Q: What surface does the binder cover on its target, a viral DUF559 domain-containing protein?

A: Mostly loops, plus part of a helix, met chiefly by the minibinder's second and fourth helices. Every structure and outcome here is computed, with no experimental confirmation.

Q: Here is the target: MAAKLSNVGQALQLLGFSYVTEHKFHPVRHWRFDYALPQLGIAIEYEGLYSKKSRHTSIKGFREDCRKYNEAALLGWVVIRVTNDMLKSGEVLDYLKKIQNVE

And the starting binder: MSLREYGKRILAALRDIEQTGQGAAELLKLLAELGIEHDIDFSKEEPDDLLRKLGVDPEKDLSPTVRRIFARWFKRGDAATEIYKYYHPDQ

Modelled complex:
């Protein structure tokens, strides 16, 4: 039975992952991951409820997000992005179970 | 900063990663500073050999889990160095 999830942390706890929140990953920039599994080099970013295409500052913010994720990749992080729909449907658990099977 | 002081700070960052999950950014920063200040080429260096240069005995001072964590982030030392240089040109 899939537990009713209100956040990604509950999904991580349900599957027994060790994780941290608001994790600083960059040696210079002050970027943070919403959730991180540093022993595995895996991060989970929670996307907001509303479409970013309607935000007036989205172009500059989008470019900074691209830089954030590009440099995260160079530093060896695998970043999984999770929307509210993926959380409510339990799809986030499917991704996390696949990580658990691969280690 | 001296190699021995880098060893102390790396141990602290590794403890943080193991105990709290924080510390990866500090570890990567220390690796980058080593790459710049002490001319370490992480593609030619072995993790255990660097630790010994820093005054850290990987078999006595680190658990197998912590050795694995260090080896994981050590592989990113050159990338961390290049990123750090990008943000600190001529400094």
């Amino acid at each position: 039975m899939a537990a009713k999830l209100s956040n990604v942390g509950q999904a991580l706890q349900l599957l027994g992952f060790s994780y941290v929140t608001e994790h600083k990953f960059h040696p210079v920039r002050h970027w943070r991951f919403d959730y991180a599994l540093p022993q595995l080099g895996i991060a989970i970013e929670y996307e907001g409820l509303y479409s970013k295409k309607s935000r007036h500052t989205s172009i500059k913010g989008f470019r900074e997000d691209c830089r954030k994720y590009n440099e995260a990749a160079l530093l060896g992080w695998v970043v999984i992005r999770v929307t509210n729909d993926m959380l409510k449907s339990g799809e986030v658990l499917d991704y996390l179970k696949k990580i658990q099977n691969v280690e | 900063m001296s190699l021995r002081e880098y060893g102390k700070r790396i141990l602290a960052a590794l403890r943080d990663i193991e105990q709290t999950g924080q510390g990866a950014a500090e570890l990567l920063k220390l690796l980058a500073e080593l790459g710049i200040e002490h001319d370490i080429d992480f593609s030619k260096e072995e993790p255990d050999d660097l630790l010994r240069k820093l005054g850290v005995d990987p078999e006595k001072d680190l658990s197998p889990t912590v050795r694995r964590i260090f080896a994981r982030w050590f592989k990113r030392g050159d990338a961390a160095t290049e990123i750090y240089k990008y943000y600190h040109p001529d400094q």

Each step edits the binder, and is compared with the best design so far. True or false: A24→S, in helix 2, would favor binding.

A: True, as predicted, so it carries forward. The alanine only grazes target H23 and W77. Serine adds a hydroxyl and hydrogen-bonds to H23 and the target's K24 backbone, probably gaining polar contacts for little extra bulk.

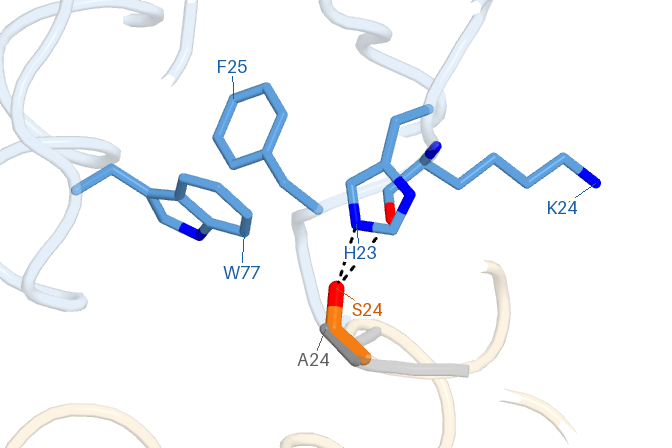
A24→S near target H23, K24, F25 and W77, with the old side chain gray, the new orange and the target blue. Each close-up shows one of several predicted models, with close polar atoms joined by dashes; the description keeps to bonds found in a majority of the models.

Q: Does L28→R, also in helix 2, improve, impair or maintain binding?

A: It likely impairs it greatly. Both residues rest on target P27 and L75, and arginine even hydrogen-bonds to the L75 backbone, but binder W73 loses target G41. A long, charged side chain seems ill suited to this nonpolar patch.

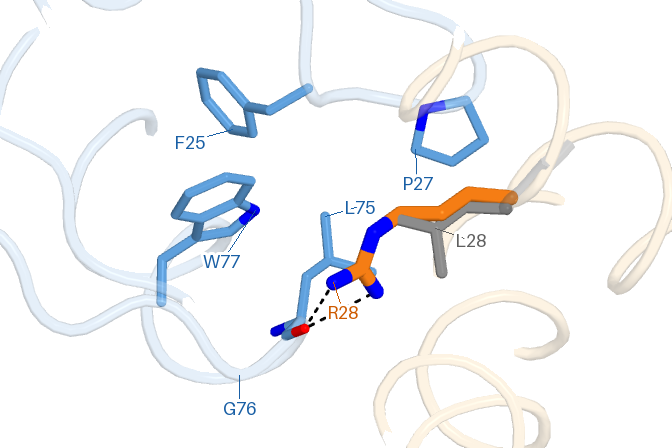
L28→R beside target P27, L75 and W77.

Q: Is binding impaired by loop edit Q22→D with I69→L in helix 4?

A: No, predicted binding is preserved, though neither edit is kept. Aspartate hydrogen-bonds to target H23 as glutamine does, and leucine takes over isoleucine's contact with target Q39.

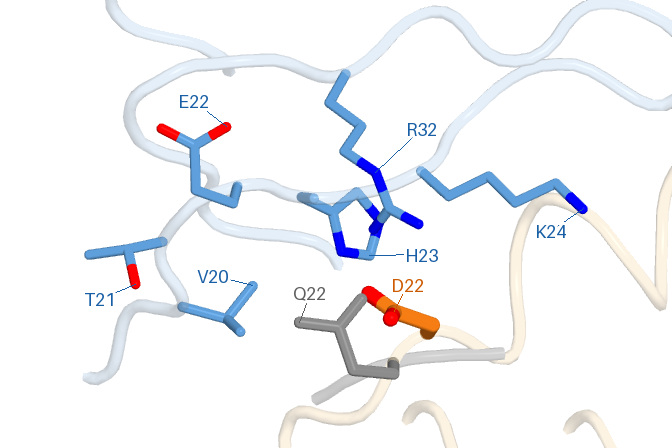
Q22→D near target H23 and K24.

Q: What does I83→T, in helix 4, do to affinity?

A: It reduces predicted affinity. Isoleucine sits against target L74 and L75, whereas the smaller, more polar threonine only skims L75 and nearby residues. Lost hydrophobic packing is the likely cost.

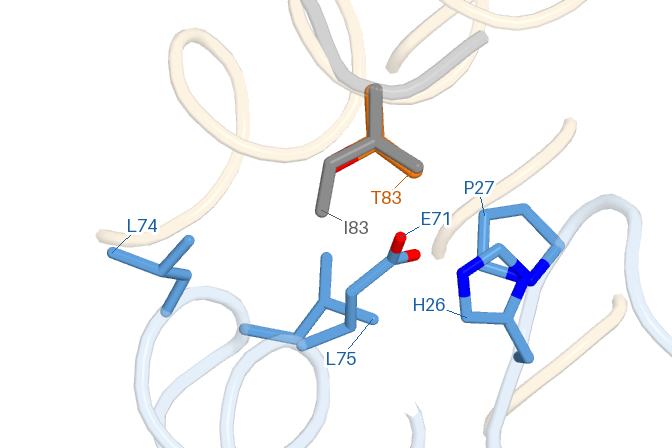
I83→T among target H26, P27, E71, L74 and L75.

Q: True or false: H88→N, in the tail, would favor binding.

A: False; predicted binding is about the same, so histidine stays. Its ring leans on target V28, which asparagine hardly reaches, suggesting that this contact contributes little.

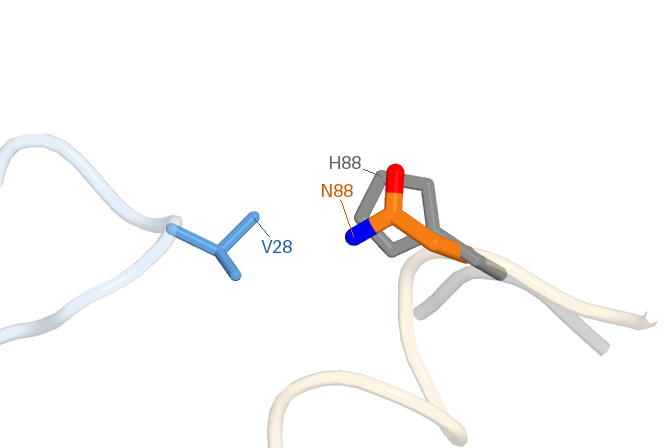
H88→N beside target V28.

Q: How would you expect A25→S with L28→I, both in helix 2, to affect binding?

A: It likely impairs it severely, leaving no reliable pose. The original alanine fits against target K24 and F25, and the leucine against P27 and L75. Added polarity or altered branching could spoil that fit, but the edits cannot be separated.

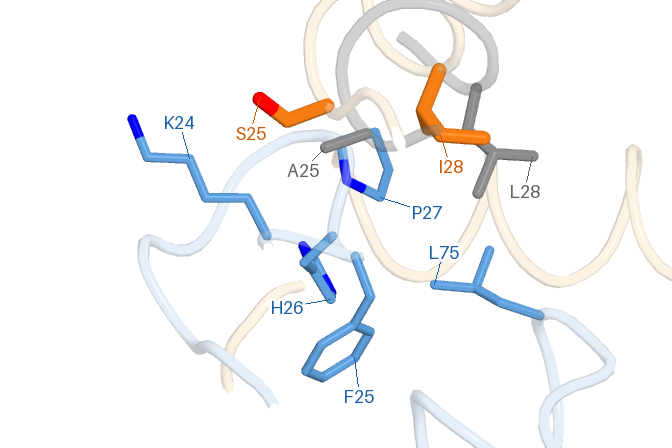
A25→S and L28→I laid onto the earlier pose, near target K24, F25, P27 and L75.

Q: Is binding impaired by R76→Q, in helix 4?

A: No, it holds roughly level in the prediction, and arginine stays. Both side chains lie along target L75 and G76, so the positive charge appears dispensable.

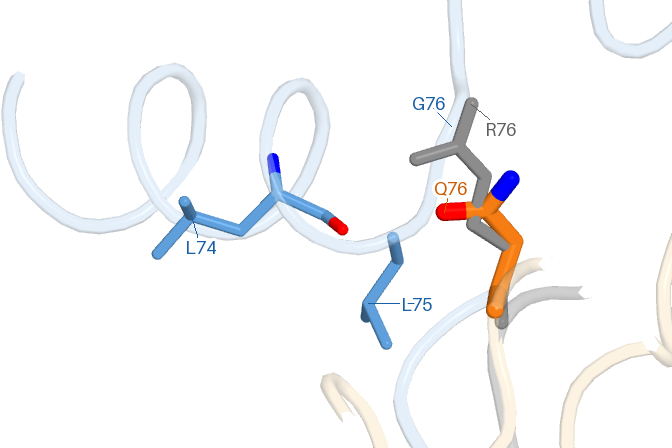
R76→Q beside target L74, L75 and G76.

Q: What do K29→R in helix 2 and Y87→E in helix 4 do to affinity?

A: They sharply reduce predicted affinity, and the pose becomes uncertain. The lysine touches target P27. The tyrosine nestles among target H26, V28, R29 and E71, hydrogen-bonding to the last two. Trading its ring for a negative charge near E71 is the plausible culprit, though neither edit is isolated.

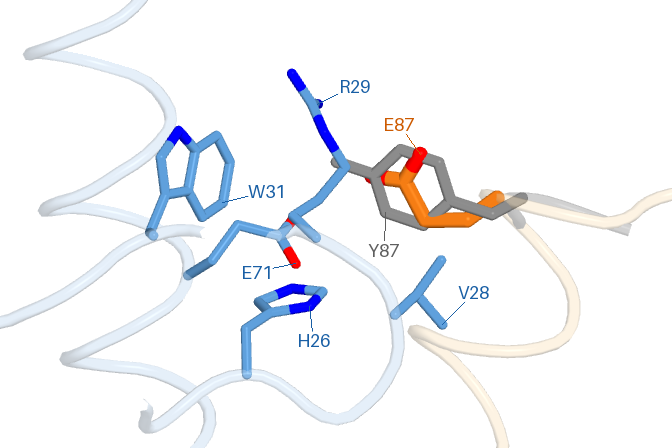
Y87→E near target H26, V28, R29, W31 and E71.

Q: True or false: G23→Y in helix 2 with I83→V would favor binding.

A: False; the pair is predicted to disfavor it heavily, with no dependable pose. The glycine just brushes target H23, and the isoleucine covers target L74 and L75. Tyrosine might crowd the first site, or valine underfill the second.

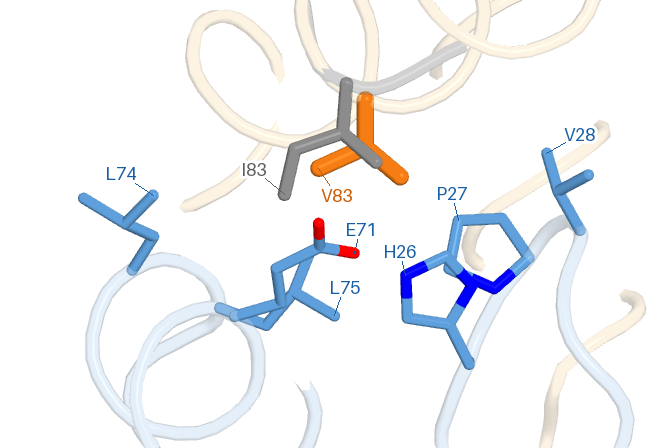
I83→V laid onto the earlier pose, near target E71, L74 and L75.

Q: Do the loop edits G21→P and Q22→N improve, impair or maintain binding?

A: They likely improve it, and both join S24 in the best design so far. The glycine makes only glancing contacts, while with proline the backbone hydrogen-bonds to target H23 and the K24 backbone. Asparagine trades glutamine's bond to H23 for packing against K24. Binder T20 also gains a backbone bond to H23, and binder E18 and W73 pick up target Q39 and P38, respectively. Proline may stiffen the loop in a useful shape, but the credit belongs to the pair.

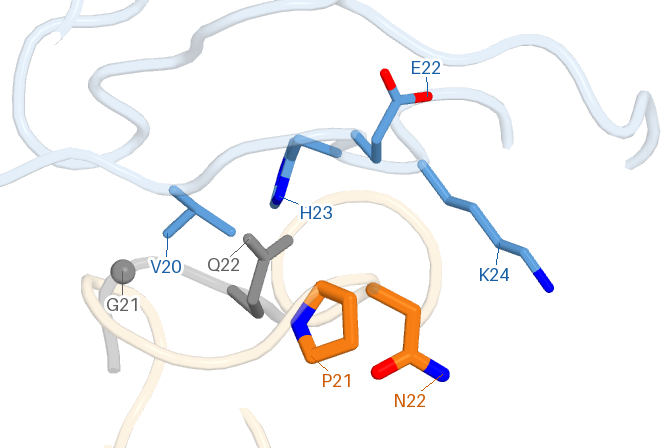
G21→P and Q22→N near target V20, H23 and K24, with the old binder laid onto the new pose.

Q: Is binding impaired by I69→S with A80→V, both in helix 4?

A: Yes, badly in the prediction, which finds no trustworthy pose. The isoleucine leans on target Q39, and the alanine lies just within reach of target L75. Serine removes nonpolar surface and valine adds bulk; either could be responsible.

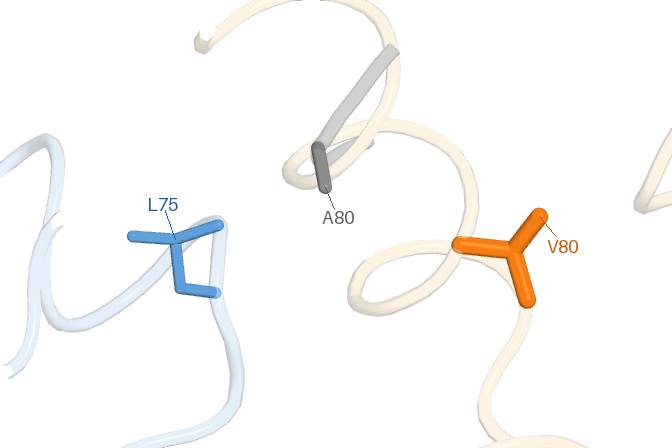
A80→V laid onto the earlier pose, beside target L75.

Q: What does R76→T do to affinity?

A: It greatly reduces predicted affinity, and no convincing pose replaces the one with arginine against target L75 and G76. Since glutamine is tolerated in an earlier step, charge is an unlikely explanation. Threonine may be too short, or its branching may sit poorly in the helix.

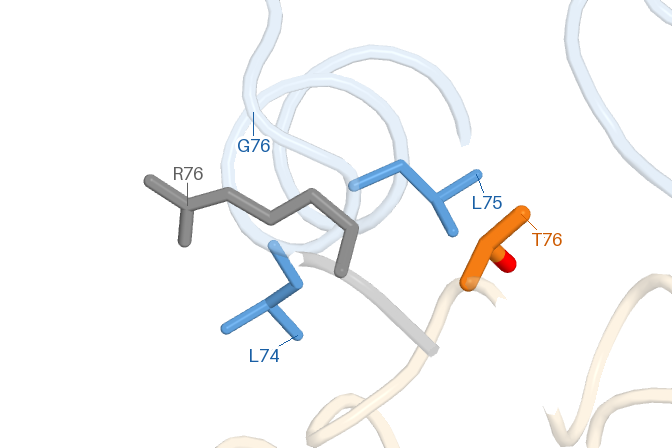
R76→T beside target L74, L75 and G76.

Q: True or false: the loop edits Q19→M and N22→E would favor binding.

A: False; they are predicted to disfavor it. Methionine, like glutamine, only grazes target V20, and glutamate loosens asparagine's contact with target K24 despite their opposite charges. Binder E18 also loses target Q39, and binder A25 loses target H26. The loop may sit less well, through either edit.

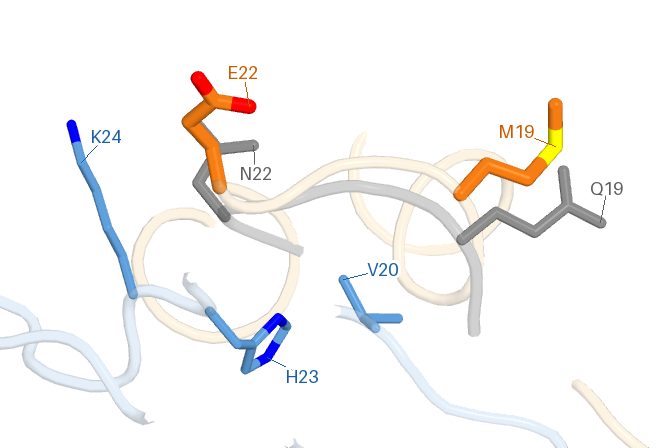
Q19→M and N22→E near target V20, H23 and K24.

Q: What is your estimate for K29→I?

A: It likely impairs binding. Isoleucine keeps lysine's contact with target P27, but binder L28 loses its own, and binder T20 loses its backbone bond to target H23. Branching near the backbone may nudge helix 2 out of place.

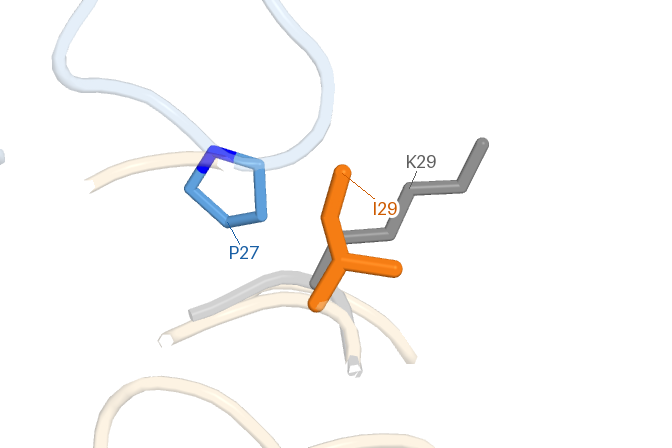
K29→I beside target P27.

Q: Is binding impaired by N22→E together with W73→L, in helix 4?

A: Yes, predicted binding falls steeply. Tryptophan spans target P38, G41 and W77 and hydrogen-bonds to the P38 backbone; leucine scarcely reaches P38 and cannot donate that bond. The pose shifts, with binder residue 22 moving from target K24 to V20, and binder T20 and P21 losing their bonds to H23. The missing ring probably matters, although N22→E appears in the weaker loop pair too.

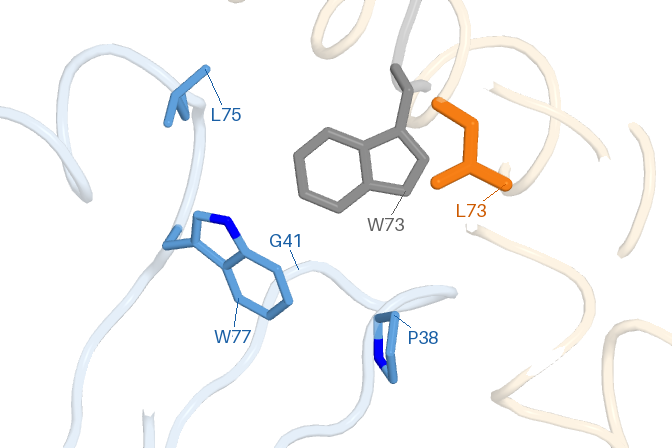
W73→L near target P38, G41, L75 and W77.

Q: What does I83→S do to affinity?

A: It lowers predicted affinity. Serine gives up isoleucine's packing on target L75 for a hydrogen bond to target E71, while binder Y87 loses its bonds to target E71 and R29. The new bond apparently cannot repay those losses.

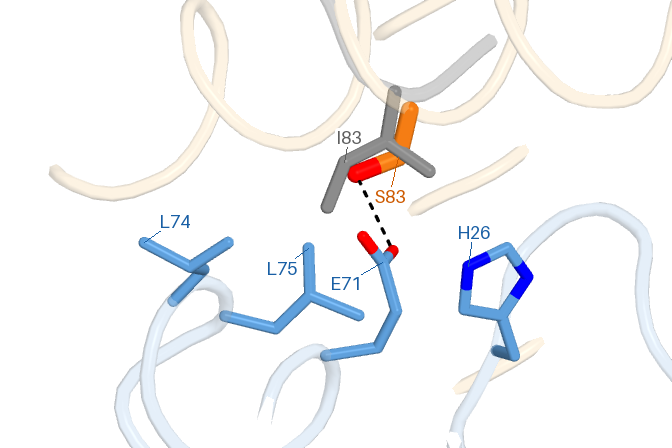
I83→S among target H26, E71, L74 and L75.

Q: True or false: with P21 and N22 now in place, I83→T would favor binding.

A: False; it is again predicted to disfavor it. Threonine settles against target H26 and P27 instead of L75, while binder N22 and A25 lose target K24 and H26, respectively. Both polar replacements point to a need for hydrophobic bulk here.

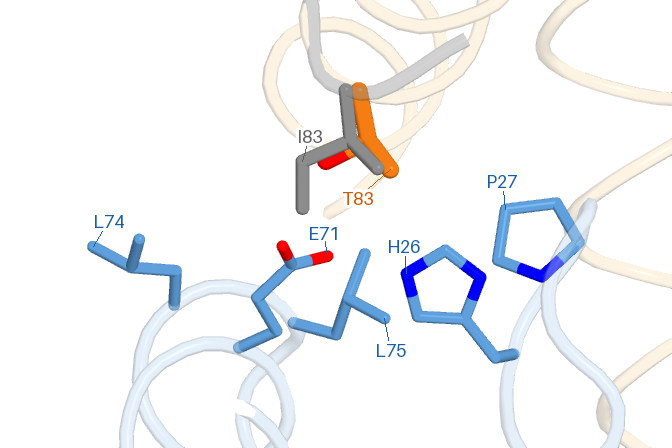
I83→T among target H26, P27, E71, L74 and L75.

Q: Does R72→A, in helix 4, improve, impair or maintain binding?

A: It likely impairs it greatly. Arginine lies on target L40, hydrogen-bonds to its backbone and forms a salt bridge with target E103. Alanine makes no lasting contact. Binder R76 gains bonds to the target's L75 and G76 backbone, but these seem a poor substitute for arginine's reach and charge at 72.

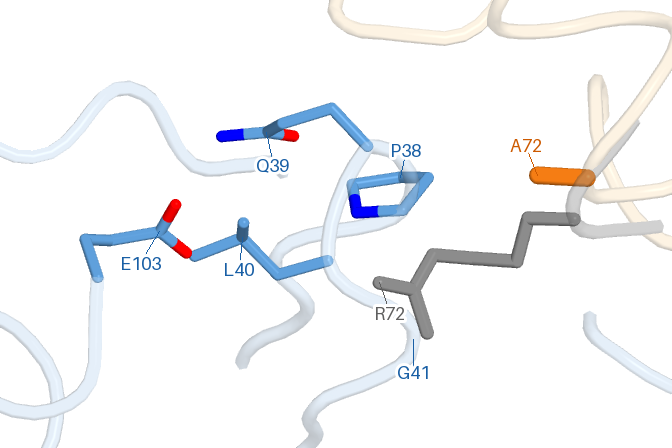
R72→A near target P38, Q39, L40, G41 and E103.

Q: Which design is best overall?

A: The one carrying A24→S, G21→P and Q22→N. It has a confidently modelled interface and is predicted to bind far better than the start.

Its sequence: MSLREYGKRILAALRDIEQTPNGSAELLKLLAELGIEHDIDFSKEEPDDLLRKLGVDPEKDLSPTVRRIFARWFKRGDAATEIYKYYHPDQ

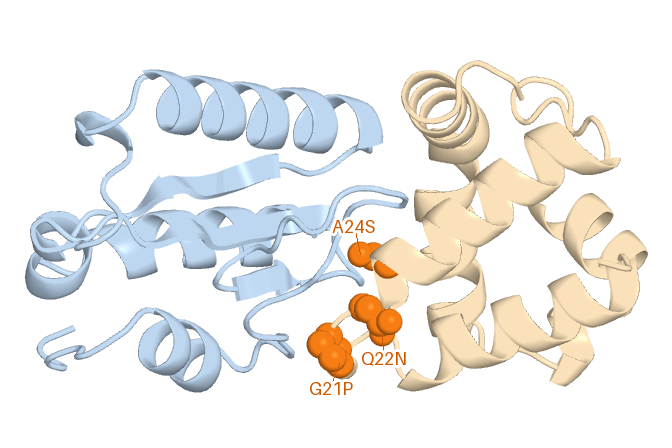
The final complex, target pale blue and binder pale orange, with changed side chains as orange spheres.

Q: What does this target want from a binder?

A: The predictions favor hydrogen bonds to target H23 and the K24 backbone, supplied by a small serine at binder 24 and a loop carrying P21 and N22. Around target P27 and L75 they favor hydrophobic packing from binder L28 and I83, so avoid arginine at 28 and small polar residues at 83. Binder 72 suits arginine, which reaches target L40 and E103. Positions 29 and 76 seem to prefer long side chains without branching near the backbone, and 76 need not be charged.

Binder W73, over target P38 and W77, and Y87, between target R29 and E71, look like aromatic anchors, though that evidence comes from paired edits, as does the case for keeping 23, 25 and 80 small. Position 88 tolerates asparagine, and 69 appears to accept leucine. An extra hydrogen bond is not worth pursuing if it disturbs the packing around it.